Engineer: The target is a ribbon-helix-helix antitoxin protein from Bacteroidaceae: MAKIIEYKTLKKRIVRAISKGNHSTKYIIEAVECELQYRDFCRAIAELQCEGIVSYSDELEGYYLTK

The starting antibody Fv, numbered sequentially along each chain: VH: EVQLVESGGGLVQPGGSLRLSCAASGFTFSTAYMTWVRQAPGKGLEWVSYISGSRGNTYYADSVKGRFTISRDNSKNTLYLQMNSLRAEDTAVYYCARVENIANMNLLAVWGQGTLVTVSS VL: DIQMTQSPSSLSASVGDRVTITCQASQDLNLVVNWYQQKPGKAPKLLIYDVENLHTGVPSRFSGSGSGTDFTFTISSLQPEDIATYYCQQEYLYLMTFGQGTKVEIK

Structure prediction before any mutation:
């Protein structure tokens, strides 16, 4: 039975996955293990962008830590 | 102002080939994710393929994998669909659409008018 | 492989009626679900994105709701210009699946 990650924890895991070199949406989802929480992932990463923690590179097609 | 215009549809025999074009204007094409969606006469919408922006990564529906190739020419602001080994069930109106990212969700807000492909003996 | 099963396949209603269309996903993957309107001879038009959000310029009589595997699209008061086929659509990692469509007609 797949585990559902609590939303605050999901956001923290996304930041950690990016810091470890996972940049594409697919690789971040795999590293965080949130394959059953796609909509939550989309919302979480958008919030991280609005908060200035994460940015997206059109050229690399991936997320990186803004700071 | 944002426009997508498909062309290249027509009548083709089974086993034949055809290349569709989608001319884009009014937005930065080179980084936009693009897709093809088709609709058989009297039937529903079926996603066919997509291509990412700068990296040009491609994905295909199982129904067309190995026969169709999506590509782009950023210098001409044009998206392509090369269709090989055509079958009667490929008969459809083919739409190109721009993938728009809203809140990191991918959706199809901008569509072309479509071009008809008929595969018939 | 996610399938979207839409019902009904068609319906007839009078102007002013409340119209409800449902869409069921084959798996609960916490899906992003969008709704499109297609009028005869025209390209589809995005109405609702991410289950419940109206796309820019879409009249407020259109709404969406749902969770899990069950999603609903509603026209609160059917207008003559709403004659169209409506499609639900899910997206997961850039892969997209449409429902079979619901044709809405005026009695």
């Amino acid at each position: 039975m797949a585990k559902i990650i609590e939303y605050k924890t999901l956001k923290k895991r996304i930041v950690r996955a990016i810091s470890k070199g996972n940049h594409s949406t697919k690789y971040i989802i795999e590293a965080v293990e949130c394959e059953l929480q796609y909509r939550d992932f989309c919302r979480a990463i958008a919030e991280l962008q609005c908060e200035g923690i994460v940015s997206y590179s059109d050229e690399l097609e991936g997320y990186y830590l803004t700071k | 102002e944002v426009q997508l215009v498909e062309s290249g549809g027509g009548l083709v025999q089974p086993g034949g080939s055809l290349r569709l074009s989608c001319a884009a204007s009014g937005f930065t094409f080179s980084t936009a994710y693009m897709t093809w969606v088709r609709q058989a006469p009297g039937k529903g919408l079926e996603w066919v393929s997509y291509i990412s922006g700068s990296r040009g990564n491609t994905y295909y529906a199982d129904s067309v994998k190995g026969r169709f190739t999506i590509s782009r020419d950023n210098s001409k602001n044009t998206l392509y669909l090369q269709m090989n080994s055509l079958r009667a069930e490929d008969t459809a109106v083919y739409y190109c659409a721009r993938v728009e990212n809203i809140a990191n969700m991918n959706l199809l807000a901008v569509w072309g008018q479509g071009t008809l492909v008929t595969v018939s003996s | 492989d996610i399938q979207m099963t839409q019902s009904p396949s068609s319906l007839s209603a009078s102007v002013g009626d409340r119209v409800t269309i449902t869409c069921q996903a084959s798996q609960d993957l916490n899906l992003v679900v969008n709704w499109y309107q297609q009028k005869p001879g025209k390209a589809p038009k995005l109405l609702i994105y991410d289950v419940e959000n109206l796309h820019t310029g879409v009249p407020s009589r259109f709404s969406g709701s749902g969770s899990g595997t069950d999603f609903t699209f509603t026209i609160s008061s059917l207008q003559p210009e709403d004659i169209a086929t409506y499609y639900c659509q899910q997206e997961y990692l850039y892969l997209m699946t449409f429902g079979q469509g619901t044709k809405v007609e005026i009695k």

Analyst: All structures and binding effects here are computed predictions, not measurements.

Engineer: Does the candidate with R to F at HC position 55 and L to M at LC position 93 show enhanced predicted affinity?

Analyst: No, diminished, so the start remains the working design until something beats it. HC F55 keeps arginine's contacts, and LC M93 additionally reaches target T25 and I29. However, LC L29 loses its backbone hydrogen bond to target Y38, and packing against target R39 thins, perhaps outweighing that gain.

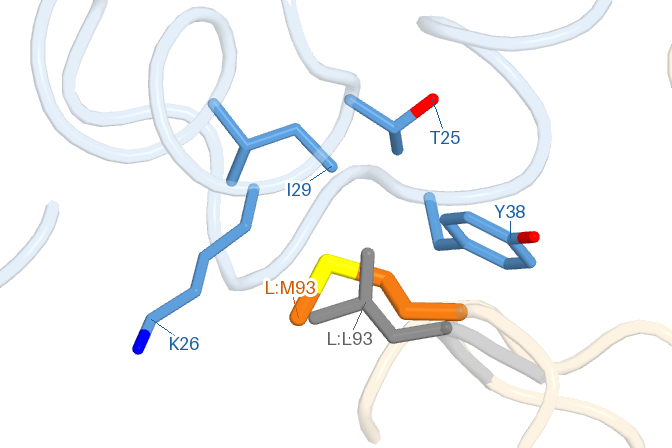
L to M at LC position 93, old side chain gray and new orange, with target T25, K26, I29 and Y38 in blue. Dashes in these pictures mark polar contacts in a single prediction; a bond that most other predictions lack is treated as absent in the text.

Engineer: Will R to F at HC position 55, N to Y at 104 and N to W at 106, plus L to G at LC position 93, strengthen modelled engagement?

Analyst: No, it is far weaker, with no reliable pose. HC N104 hydrogen-bonds to target Q49 and Y63, and two new aromatics may crowd that area, though no substitution is isolated.

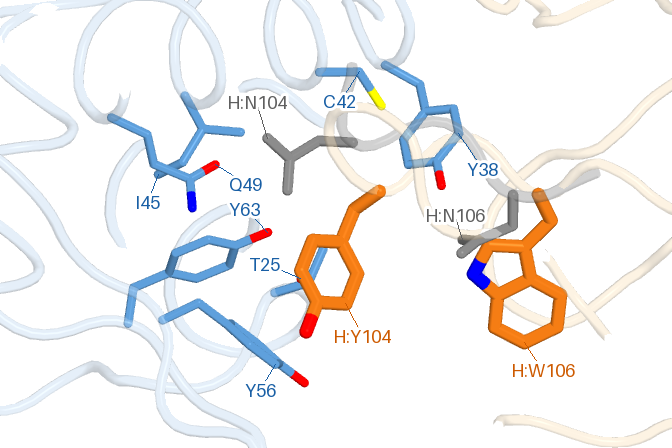
HC Y104 and W106 overlaid on the earlier pose, near target Y38, Q49 and Y63.

Engineer: How is predicted binding affected by Y to K at HC position 33 and S to I at 54, with L to I at LC position 29 and V to I at 51?

Analyst: Positively, and all four enter the working design. HC I54 trades a hydrogen bond for packing on target D58, while HC R55 gains a bond to the target E59 backbone. HC K33 only grazes target Y56, where tyrosine hydrogen-bonded, but its charge may suit this acidic region. LC I29 shifts from target Y38 to L36, and LC I51 stays against target R39.

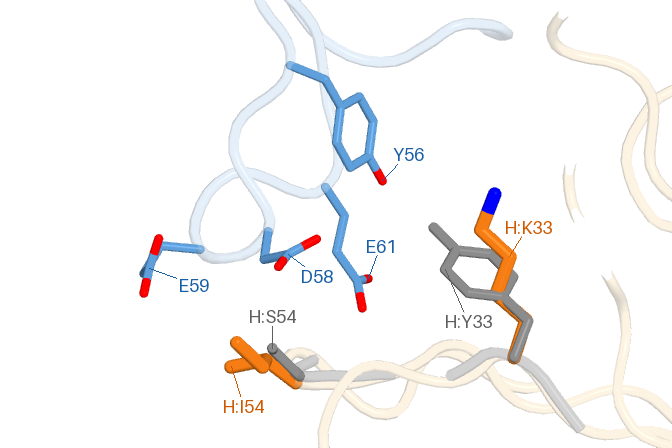
HC I54 and K33 with target Y56, D58, E59 and E61.

Engineer: Hypothetically, would N to W at LC position 30 and D to R at 50 make modelled binding worse or better?

Analyst: Much worse, and no dependable pose emerges. Tryptophan cannot reproduce the hydrogen bonds from the LC N30 side chain to the target backbone. Arginine replaces the LC D50 salt bridge to target R39 with likely repulsion.

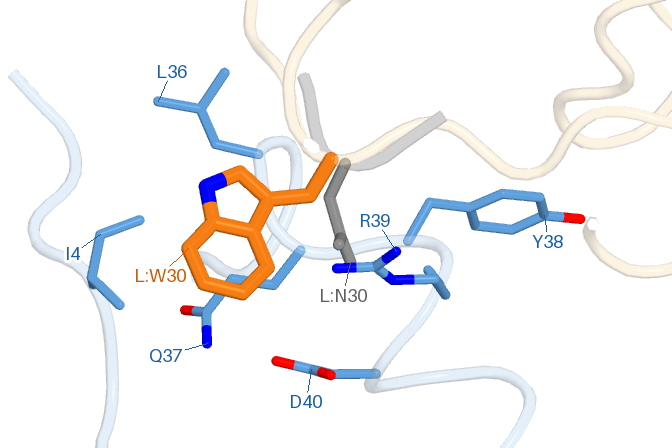
N to W at LC position 30, beside target Q37, Y38, R39 and D40.

Engineer: Are N to S at HC position 104 and E to Q at LC position 91 bad news for predicted binding?

Analyst: No, good news: it rises, and both are kept. HC S104 gives up target I45 and Q49 but hydrogen-bonds to T25, Y38 and Y63 and packs against F41. Its small size plausibly lets the loop settle closer. LC Q91 preserves the bond to target Y38 without a charge, so either substitution could contribute.

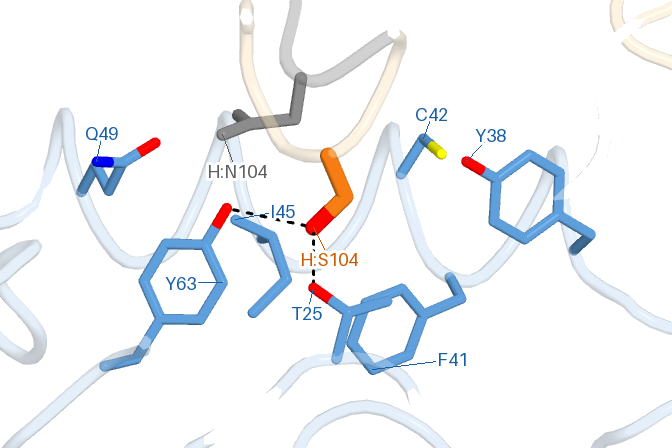
N to S at HC position 104, with target T25, Y38, F41 and Y63.

Engineer: What do S to T at HC position 52 and N to D at 57, with N to D at LC position 30 and L to F at 93, do to predicted binding?

Analyst: They weaken it greatly. HC T52 loses serine's hydrogen bond to target E61, and HC D57 makes no lasting contact. LC D30 keeps asparagine's bonds but brings negative charge near target D40, probably a penalty. LC F93 stops packing against target Y38.

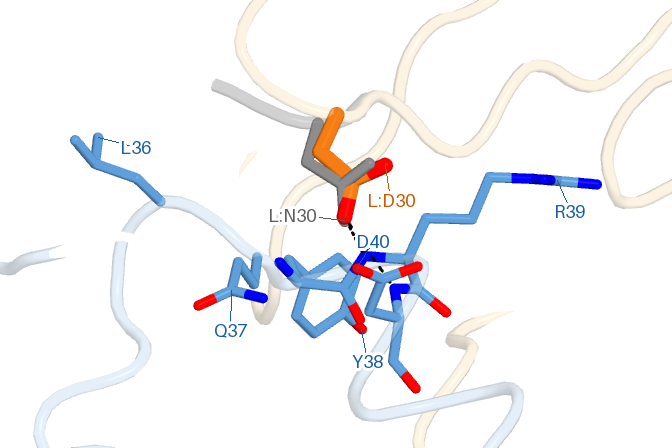
N to D at LC position 30, near target R39 and D40.

Engineer: Does A to G at HC position 103, with N to L at LC position 30, Y to L at 92 and L to F at 93, enhance computed affinity?

Analyst: No, it is sharply diminished. LC L30 loses the side-chain bonds to the backbone of target residues 38 to 40, and LC L92 loses the bond to target E35. HC G103 swaps target A46 packing for a bond to Y63, and LC F93 adds target I29, apparently too little compensation.

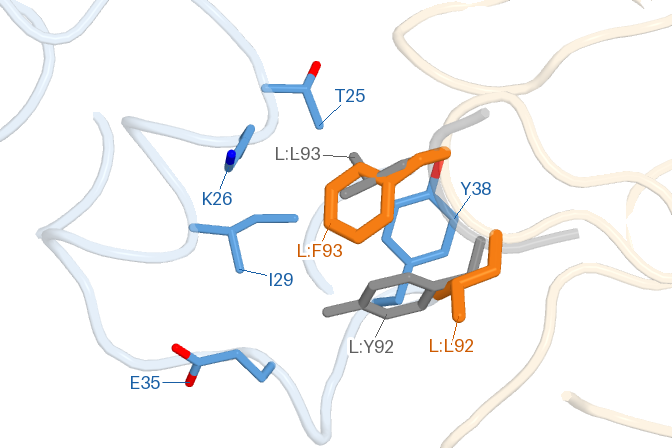
LC F93 and L92 with target T25, K26, I29, E35 and Y38.

Engineer: Will N to V at HC position 57 and A to Y at 103 give stronger predicted engagement?

Analyst: No, weaker. HC position 57 only brushes target E61 either way. HC A103 rests against target A46, whereas tyrosine hardly reaches it, suggesting the ring fits poorly against this helix.

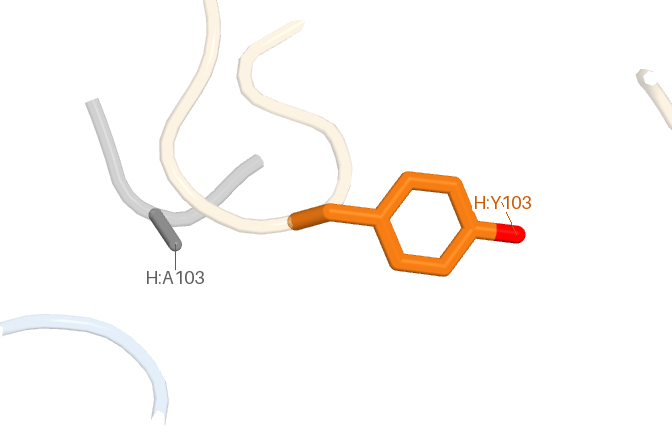
A to Y at HC position 103, with the old binder overlaid on the new pose.

Engineer: How is modelled binding affected by R to N at HC position 55 and L to I at LC position 31?

Analyst: Negatively. HC N55 exchanges a bond to the target E59 backbone for another to E61, and LC position 31 remains marginal. HC K33 gains a salt bridge to target E61, but packing on target D58 and K26 disappears. Losing arginine's charge beside an acidic loop may matter.

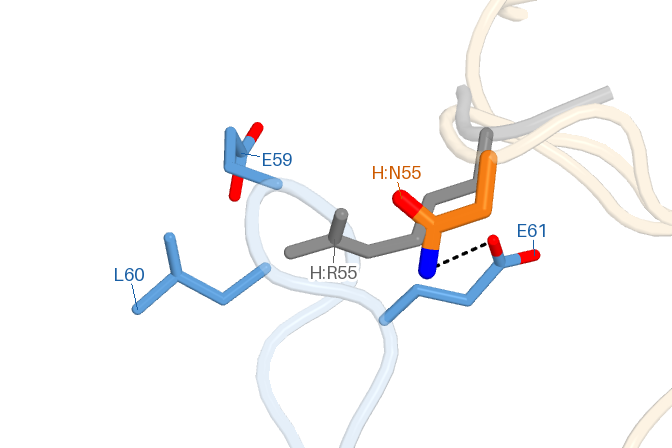
R to N at HC position 55, with target E59, L60 and E61.

Engineer: Would I to L at HC position 102 and M to I at 105 make predicted binding worse or better?

Analyst: Better, so both join the working design. HC position 102 has no persistent target contact either way, and HC I105 meets target C42 as methionine does. HC A103 gains packing on target I45, hinting at a better-seated loop, but the contacts explain little.

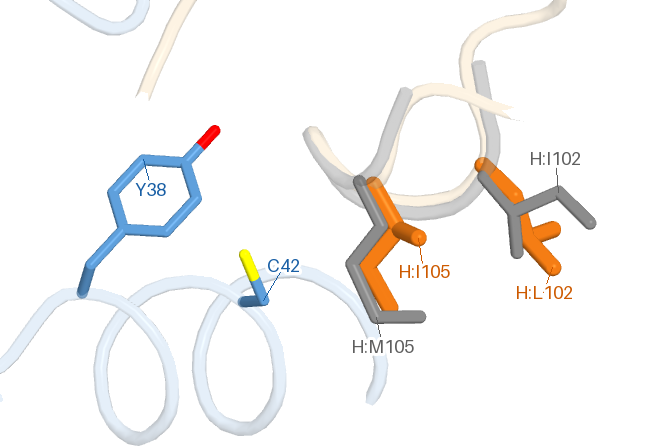
HC I105 and L102 with target Y38 and C42.

Engineer: Are S to M at HC position 104 and L to W at LC position 93 bad news for computed binding?

Analyst: Yes, it suffers badly. HC M104 loses all of serine's hydrogen bonds and lies against target C42, I45, A46 and Y63, apparently displacing HC A103 from the helix. LC W93 keeps leucine's contacts, which points toward the methionine.

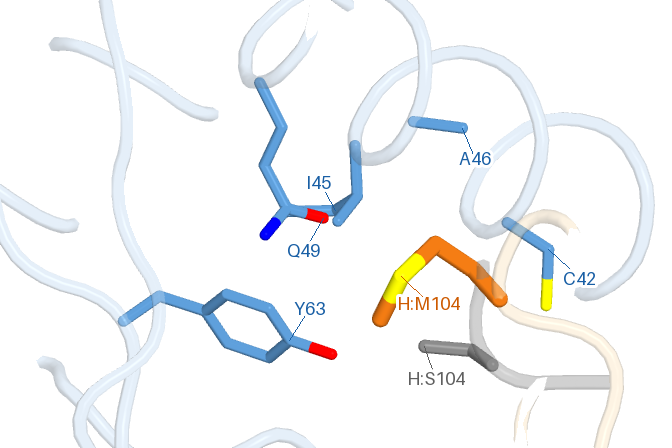
S to M at HC position 104, near target C42, I45, A46 and Y63, with the old binder overlaid on the new pose.

Engineer: What do N to L at HC position 101 and D to E at LC position 50 do to predicted binding?

Analyst: They weaken it. HC L101 packs against target Y56, which asparagine only skims, and LC E50 retains the salt bridge to target R39. These contacts don't explain the decline.

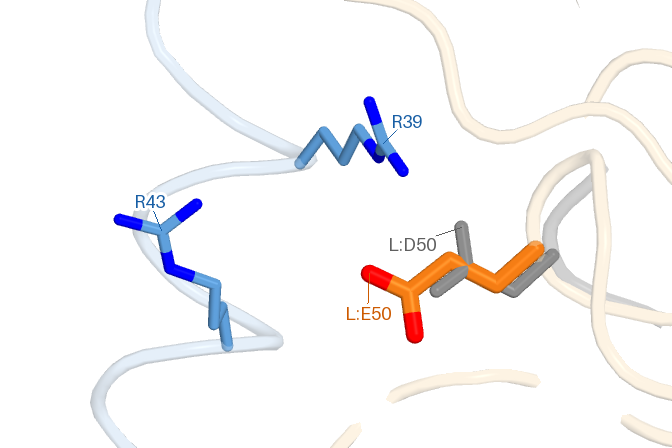
D to E at LC position 50, with target R39 and R43.

Engineer: Does the candidate with R to Q at HC position 55 and S to K at 104 show enhanced modelled affinity?

Analyst: No, greatly diminished. HC Q55 preserves arginine's contacts, though not its charge. HC K104 trades serine's network for helix packing and a bond to target Q49, while HC A103 again loses its packing and HC K33 its bond to target Y56. Long side chains seem unsuited to HC position 104.

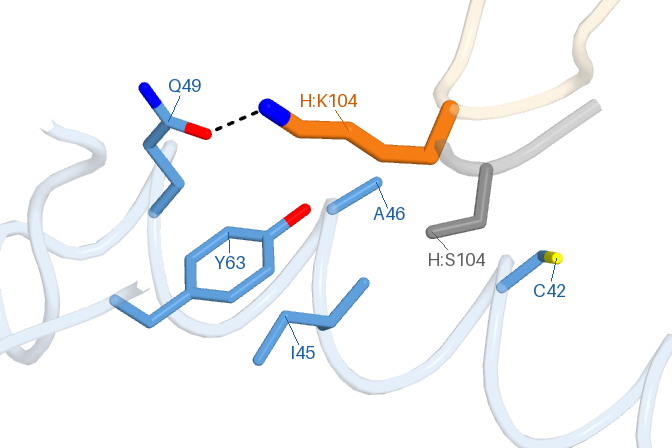
S to K at HC position 104, near target C42, I45, A46 and Q49, with the old binder overlaid on the new pose.

Engineer: Will I to H at HC position 54 and I to Q at LC position 29 strengthen predicted engagement?

Analyst: No, it weakens. HC H54 adds packing on target E61, but HC R55 loses its bond to the target L60 backbone, and HC A103 leaves target I45. LC Q29 still touches target L36, though a polar amide probably suits leucine less well.

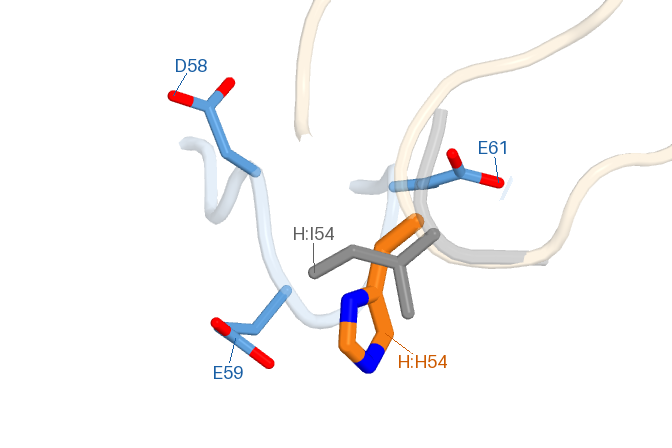
I to H at HC position 54, with target D58, E59 and E61.

Engineer: How is computed binding affected by Y to R at LC position 92 and L to V at 93?

Analyst: Very negatively, leaving no trustworthy pose. LC Y92 and L93 both pack against target Y38, and also reach E35, T25 and K26. Removing the ring and shortening the leucine may undo that fit.

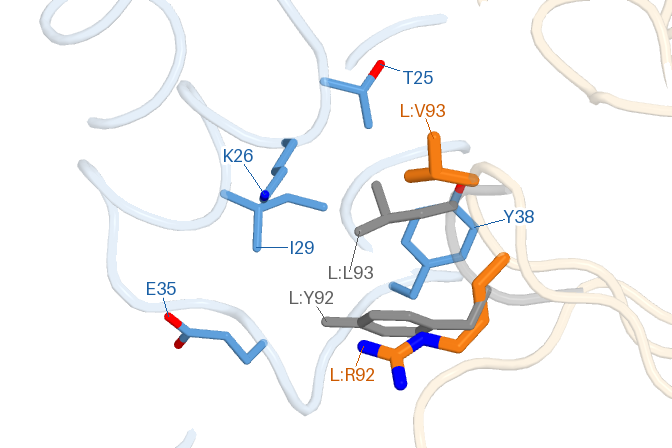
LC V93 and R92 overlaid on the earlier pose, near target T25, K26, E35 and Y38.

Engineer: Would I to V at HC position 54, with N to W at LC position 30, V to R at 32 and D to E at 50, make predicted binding worse or better?

Analyst: Far worse, without a credible pose. Tryptophan again removes the LC N30 side chain's bonds, and LC R32 puts positive charge where valine packs against target R39. The two conservative substitutions cannot be judged separately.

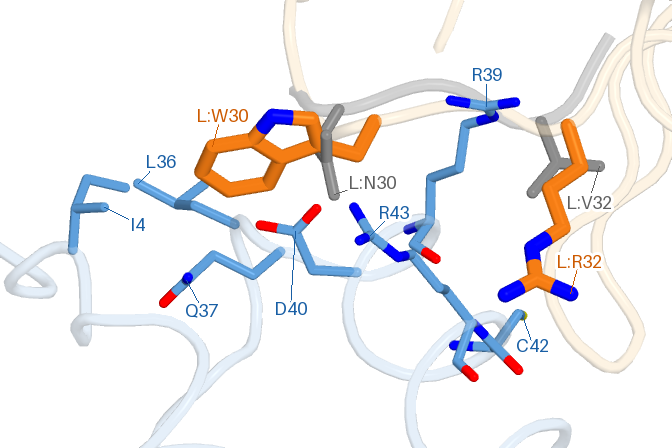
LC W30 and R32 overlaid on the earlier pose, near target Q37, R39 and D40.

Engineer: Which design is best overall?

Analyst: The one carrying HC K33, I54, L102, S104 and I105 with LC I29, I51 and Q91. It has a confidently modelled interface and far better predicted binding than the start: VH: EVQLVESGGGLVQPGGSLRLSCAASGFTFSTAKMTWVRQAPGKGLEWVSYISGIRGNTYYADSVKGRFTISRDNSKNTLYLQMNSLRAEDTAVYYCARVENLASINLLAVWGQGTLVTVSS VL: DIQMTQSPSSLSASVGDRVTITCQASQDINLVVNWYQQKPGKAPKLLIYDIENLHTGVPSRFSGSGSGTDFTFTISSLQPEDIATYYCQQQYLYLMTFGQGTKVEIK

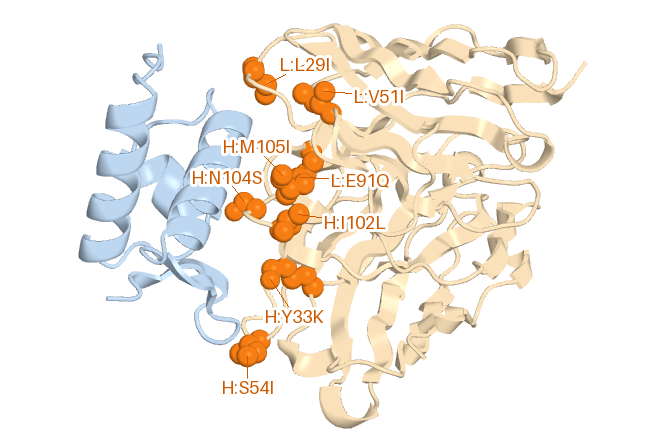
The final complex, target pale blue and binder pale orange, with side chains that differ from the start as orange spheres.

Engineer: What does this target want from a binder?

Analyst: Around target Y38 and R39, the predictions favor a neutral amide at LC position 30 for backbone bonding, aspartate at LC position 50 for the salt bridge, and LC Y92 and L93 for packing. Near target T25 and Y63, they favor small, polar HC S104, with HC A103 and I105 against the helix. At the target's acidic stretch from D58 to E61, they favor hydrogen-bonding HC S52, hydrophobic HC I54 and positive HC R55.

They disfavor bulk at HC positions 103 and 104, positive charge beside target R39 and negative charge beside target D40. Since substitutions always come in groups, each preference is an inference.